# Mutating a minibinder against a YCII-related protein

The target is a YCII-related domain-containing protein from Bacteroidota.

Target sequence, possibly one domain of the protein: MFIIDLIYKVSAEEVDTFLEAHKKYLQENYDNGNFNVSGRKNPRIGGIILAKGNNRELIDHLISSDPFKINNIAAYQVTEFIPTKFAKEFSFFIS

Starting minibinder: SLEVKMVVKILQDLAEFLKKTPEAVEILNKLIEKVRGSDDKKEIVKLVNQSLKRVHMVMLRVSDDEDEVYEAADEMNKALDKVTVIMLLQ

Here is the predicted structure of the unmutated complex.
Amino acid sequence: MFIIDLIYKVSAEEVDTFLEAHKKYLQENYDNGNFNVSGRKNPRIGGIILAKGNNRELIDHLISSDPFKINNIAAYQVTEFIPTKFAKEFSFFIS
Amino acid sequence: SLEVKMVVKILQDLAEFLKKTPEAVEILNKLIEKVRGSDDKKEIVKLVNQSLKRVHMVMLRVSDDEDEVYEAADEMNKALDKVTVIMLLQ
Repeated sequence: MFIIDLIYKVSAEEVDTFLEAHKKYLQENYDNGNFNVSGRKNPRIGGIILAKGNNRELIDHLISSDPFKINNIAAYQVTEFIPTKFAKEFSFFIS
Repeated sequence: SLEVKMVVKILQDLAEFLKKTPEAVEILNKLIEKVRGSDDKKEIVKLVNQSLKRVHMVMLRVSDDEDEVYEAADEMNKALDKVTVIMLLQ
């Protein structure tokens, strides 16, 4: 699994300009199972996306399509982790 | 199309794997019918993912064996990965 860590590079006003496009991008990736959950950081300095899979090149490709990446809204840091323990209810959503 | 036939085969193999769970097989059989009737590749991947979420909920409810739930989840994720490659990454 991957943690995609976003840090905003621009003002909240400029983030909001691309927010609807970013949300549509997220929804497409929820629909196809690439992303399981995303949310804003607290405080709102960025966001986090949890992505399925073990292929870093695919993750980098998915990031390249994010409107926030395309428009230089956020810096991205990617961490891979291996889920070795999890609640049974999450079995389909981890890999 | 050839891609749709390949997806149907993947789903049929998954249904055979889950044959001891009739409710899961029923969900997969209904999904196969929807896939055969569709020519929208993004919609097919969405339908497969949605149906596999429902199968997962069935397995959680009806199975007393955690290993059975984990094995079903693993096979479902393998199937979804194959469907995604066929529909979206060719």

All structures and binding outcomes here are predictions drawn from a modelled interface, and none has been measured.

## Helix 4 and its target partners

What does L88V do near the end of the binder's helix 4, where Leu88 has no lasting contact with the target?

The design is a poorer predicted binder, so the starting sequence remains the baseline, the best design so far. With Val88, the binder cannot be placed reliably on the target. No lost contact of Leu88 explains this, though valine branches close to the backbone and may suit the helix less well.

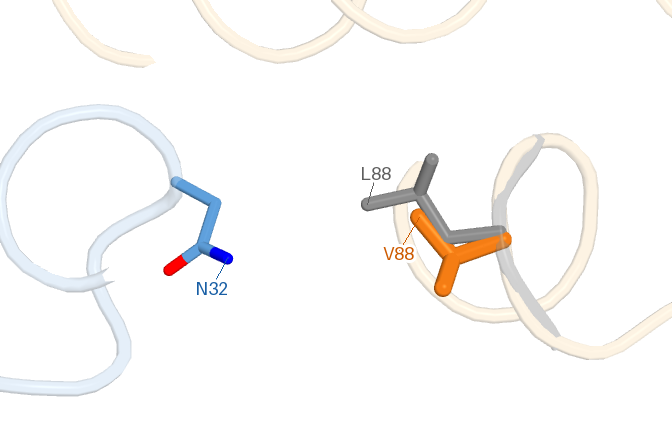
L88V overlaid on the baseline pose near target Asn32, with the old side chain gray, the new one orange and the target blue. In every panel, a dashed line is a polar contact in that particular model; the text follows the consensus of the predictions, so the two can differ.

Binder Thr84, a turn earlier, also has no consistent target partner. How does T84K fare?

It is predicted to boost binding and becomes the baseline. Lys84 hydrogen-bonds to target Asn34 and the backbone of Gly33, and rests against Asn34 and Leu58. Lysine's length probably lets it span a gap that threonine cannot, offering a polar tip for hydrogen bonds and a hydrocarbon stem for packing.

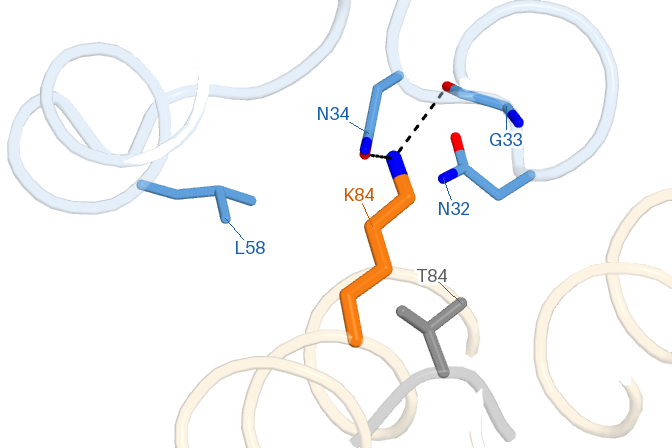
T84K with target Asn32, Gly33, Asn34 and Leu58.

What happens with M76L, given that binder Met76 lies against target Phe92?

The modelled interaction gets weaker, and methionine stays. Leu76 still touches Phe92, and binder Leu89 picks up a contact with target Glu57, so the contacts alone do not account for the result. Flexible, unbranched methionine may simply fit the aromatic ring more closely.

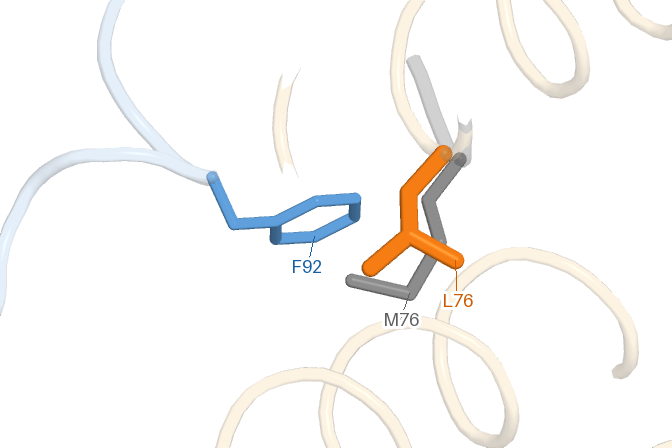
M76L beside target Phe92.

Binder Val69 only grazes target Lys88 and Ser91. What comes of placing a ring there with V69F?

Predicted binding is about the same, and the mutation is not kept. Phe69 packs against both residues, and binder Leu89 meets target Glu57. However, binder Glu66 loses its packing on Lys88, and a hydrogen bond from binder Asn77 moves from the target backbone at Phe92 to Ser91. The gains and losses may cancel.

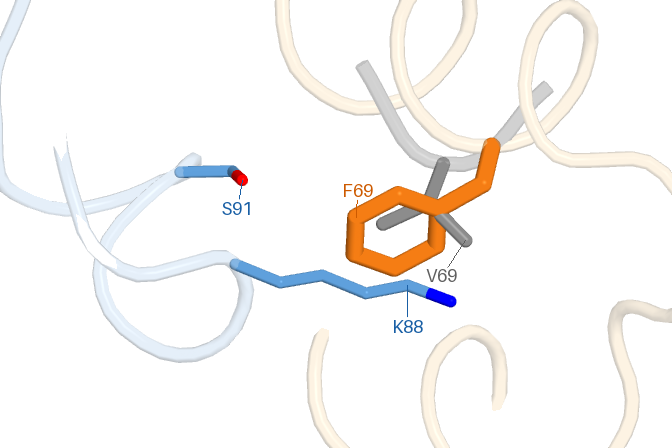
V69F with target Lys88 and Ser91.

## Around target Lys88 and Phe92

How does E66A affect the design, when binder Glu66 both packs against target Lys88 and forms a salt bridge with it?

It is predicted to diminish binding, so Glu66 is retained. Ala66 hardly reaches Lys88. Binder His56 also changes partners on the target, giving up Ser91 and its hydrogen bond to the Glu89 backbone while gaining Phe93. Either the reduced contact with Lys88 or this rearrangement could be responsible.

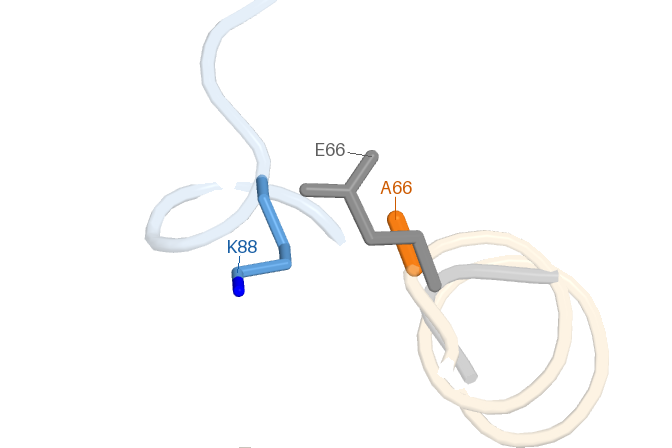
E66A beside target Lys88.

On helix 3, binder Leu60 sits against target Lys88 and Glu89. What follows from L60F?

This design is expected to be a weaker binder and is set aside. Phe60 keeps the same partners, and binder Leu89 gains target Glu57. Binder His56 again loses its bond to the target Glu89 backbone, and now hydrogen-bonds to Ser91 instead of packing against it. The bulkier ring may be nudging the histidine, which lies one helical turn away.

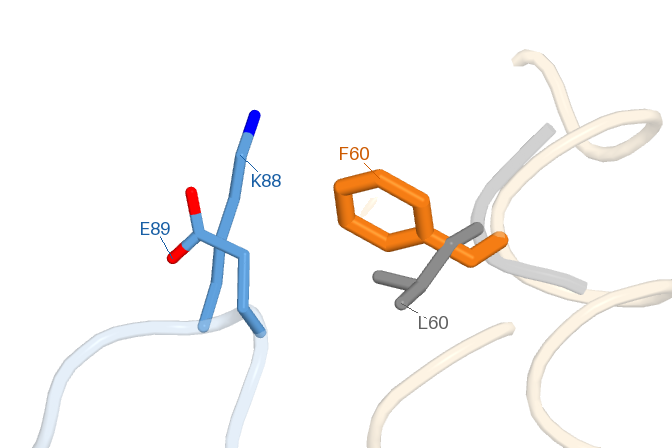
L60F with target Lys88 and Glu89.

Binder Asn77, on helix 4, hydrogen-bonds to target Lys52 and the Phe92 backbone, and touches Phe92 and Ser95. What is the effect of N77F?

The design is predicted to bind far worse, and Asn77 stays. No dependable arrangement of the complex emerges. A phenylalanine side chain can make neither hydrogen bond and needs much more room, so lost polar pairing and crowding are both plausible causes.

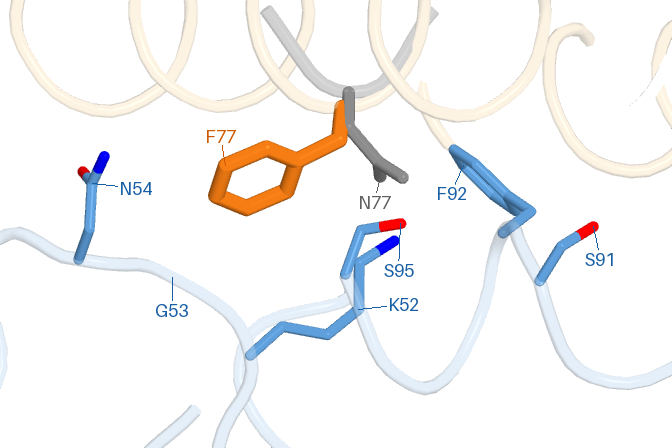
N77F among target Lys52, Gly53, Asn54, Ser91, Phe92 and Ser95.

And L52R, which replaces a leucine on the binder's helix 3 that leans on target Phe92?

The modelled interaction gets much weaker, leaving the baseline as it is. The binder's position becomes uncertain, so no contacts can be assigned to Arg52. The likely problem is a long, charged side chain in a hydrophobic spot, where it would have to shed water with little compensation.

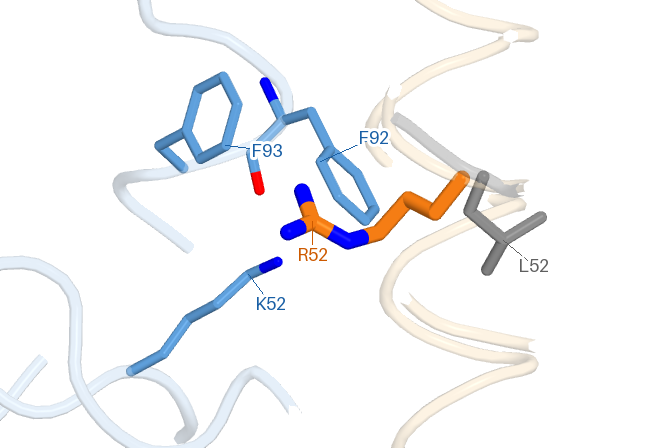
L52R overlaid on the baseline pose, with target Lys52, Phe92 and Phe93.

## The binder's C-terminal tail

In the loop after helix 4, binder Leu89 packs against target Leu58 and His61. How does the design respond to L89N?

It is a far better predicted binder, and T84K+L89N becomes the baseline. Asn89 itself has no persistent target contact. Its neighbour Gln90 now hydrogen-bonds to target Asn34 and lies against Leu58, while binder Asn49 adds a hydrogen bond to the target Tyr30 backbone. The salt bridge between binder Glu66 and target Lys88 is lost. Releasing the leucine may let the tail, and perhaps the whole binder, settle more favorably.

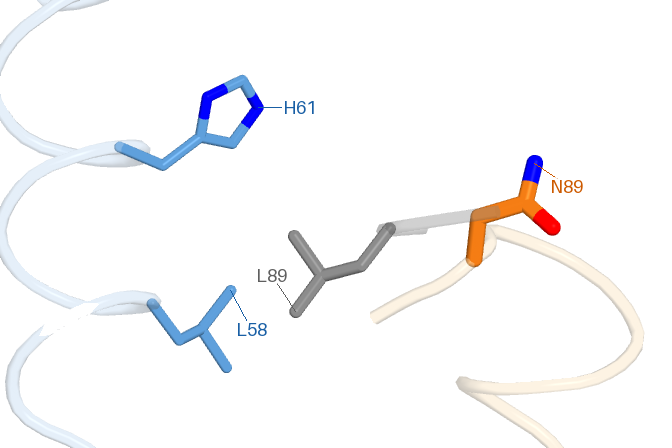
L89N with target Leu58 and His61.

## Outside the contact face

Does S38N, at a binder loop serine that makes no regular contact with the target, change anything?

Predicted binding stays about level, and Ser38 is kept. Asn38 finds no partner on the target either. Both residues are small, polar and common in loops, which probably makes them interchangeable here.

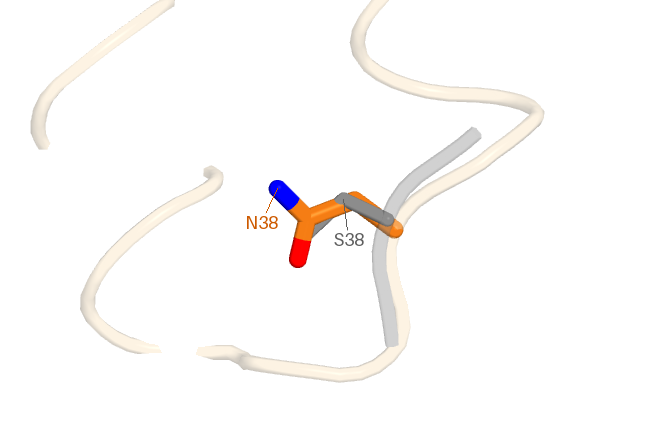
S38N, with no target residue close enough to show.

Binder Lys78 directly follows Asn77 on helix 4 but does not engage the target. What about K78Q?

The design is expected to bind about as well as the baseline, which stands. Gln78 is likewise out of contact. Successive residues in a helix point in different directions, so this one presumably faces away, where its charge matters little to the target.

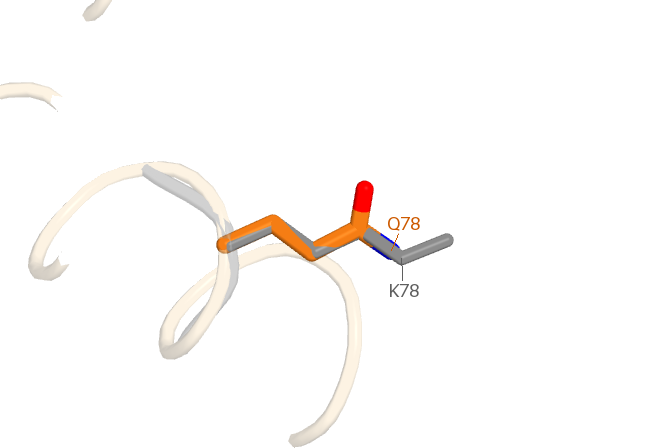
K78Q, with no target residue in the immediate vicinity.

How does G37A play out in the binder's helix 2, where Gly37 has no stable target contact?

The modelled interaction is essentially unchanged, and the mutation is not carried forward. Ala37 also stays clear of the target. Alanine generally favors helices more than glycine does, but any such benefit does not show in predicted binding.

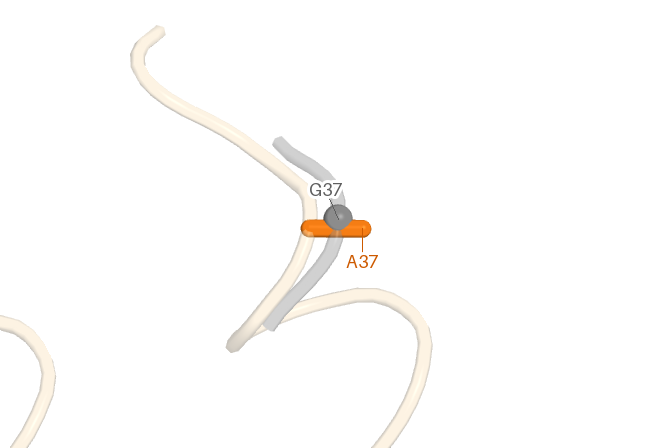
G37A, with the target too distant to be drawn.

What does E16D do on the binder's helix 1, where Glu16 lacks a target partner?

It makes little difference to predicted binding, so Glu16 remains. Asp16 keeps the negative charge on a shorter side chain and gains no contact. Reach probably counts for little this far from the target.

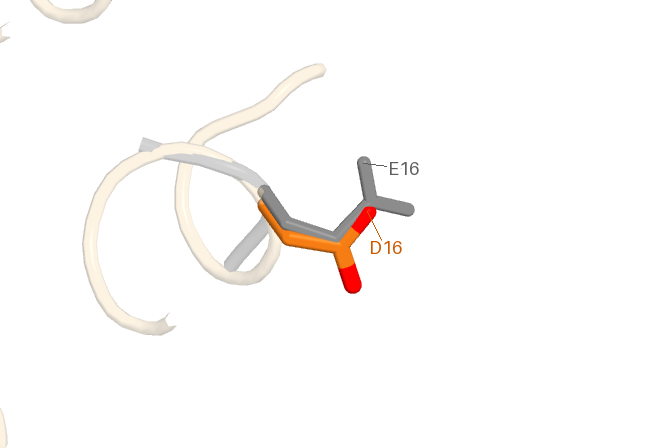
E16D, with no target residue near enough to appear.

Binder Lys30, on helix 2, is also off the interface. What if K30E reverses its charge?

The design is a comparable predicted binder, and the baseline holds. Glu30 forms no lasting target contact, and the site seems too remote for either charge to be felt much across the interface.

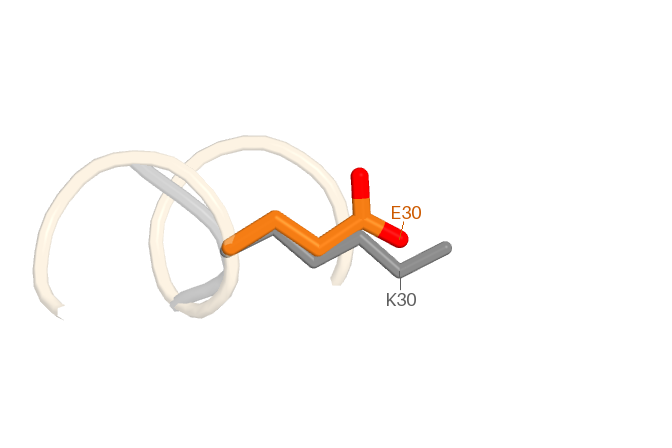
K30E, with no neighbouring target residue to display.

## Along the target helix from Lys88 to Phe93

Binder His56, on helix 3, hydrogen-bonds to the target Glu89 backbone and nestles against Ser91 and Phe92. Where does H56R lead?

The design is expected to be a much weaker binder, and histidine is retained. The modelled complex is too uncertain to give contacts for Arg56. Arginine can also donate hydrogen bonds, but it is probably too long to reproduce the way the compact ring bonds and packs at once.

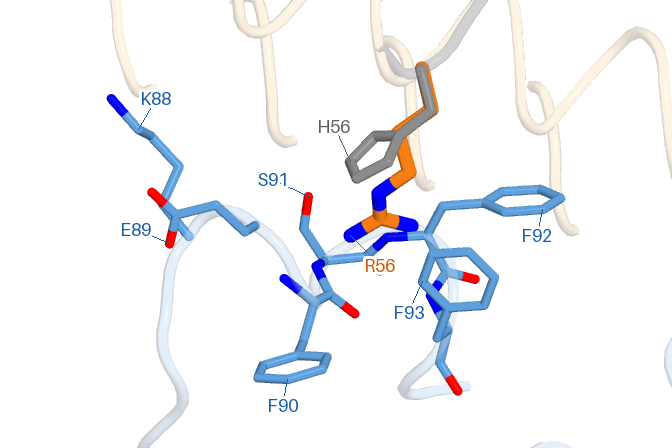
H56R overlaid on the baseline pose, with target residues Lys88 through Phe93.

In this baseline, binder Glu66 touches target Lys88 without a salt bridge. What results from shortening it with E66D?

Predicted binding is much the same, so the mutation is not adopted. Asp66 keeps the packing and restores the salt bridge. Since aspartate is tolerated here and alanine was not on the earlier baseline, keeping contact with Lys88 seems to matter more than the salt bridge itself.

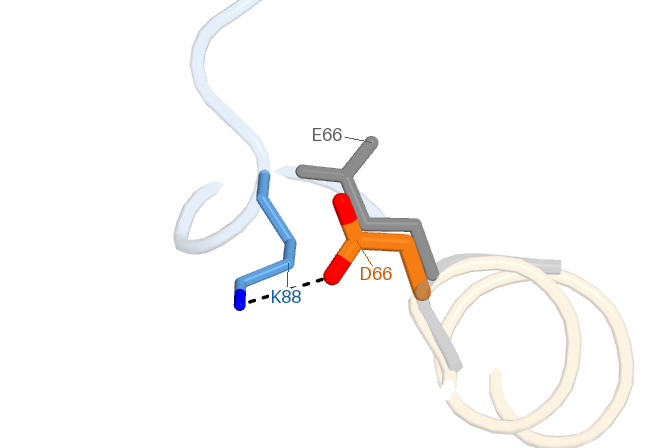
E66D beside target Lys88.

## The interface as a whole

The best design overall is T84K+L89N, which is predicted to bind far better than the start and has a confidently modelled interface.

Its sequence: SLEVKMVVKILQDLAEFLKKTPEAVEILNKLIEKVRGSDDKKEIVKLVNQSLKRVHMVMLRVSDDEDEVYEAADEMNKALDKVKVIMLNQ

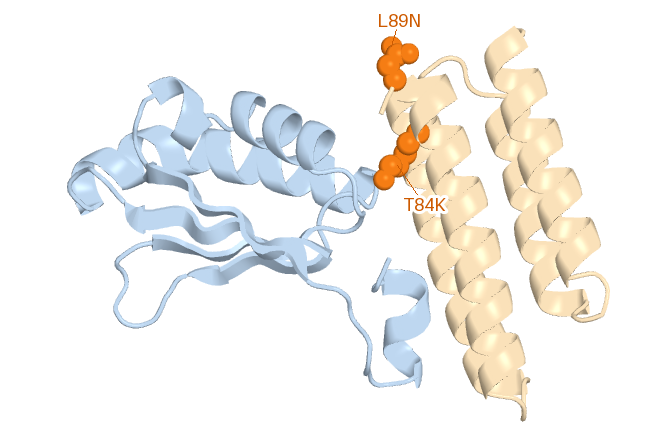
The whole final complex, with the target pale blue, the binder pale orange and the side chains changed by T84K+L89N as orange spheres.

The predictions favor a binder whose helices 3 and 4 fit closely around target Phe92, using Leu52, Lys53, His56, Ala73, Met76 and Asn77. Among the side chains compared, they prefer hydrophobic leucine at binder position 52, flexible methionine at 76, and compact polar residues that hydrogen-bond to the target backbone at 56 and 77. Beside target Lys88, they favor leucine over phenylalanine at binder position 60, and an acidic residue long enough to make contact at 66.

At the other end of the site, they favor a long, polar lysine at binder position 84 and asparagine over leucine at 89, a combination in which binder Lys84 and Gln90 both hydrogen-bond to target Asn34. Binder Val45, Lys46 and Asn49 meet the target stretch from Tyr30 to Asn32, and binder Tyr70 covers target Phe86, Lys88 and Ser91, but the preferences of these positions are untested.

The predictions argue most strongly against arginine at binder positions 52 and 56 and phenylalanine at 77. They also disfavor alanine at 66 and valine at 88, even though the latter position has no direct partner. The mutations at 16, 30, 37, 38 and 78 leave predicted binding about where it is.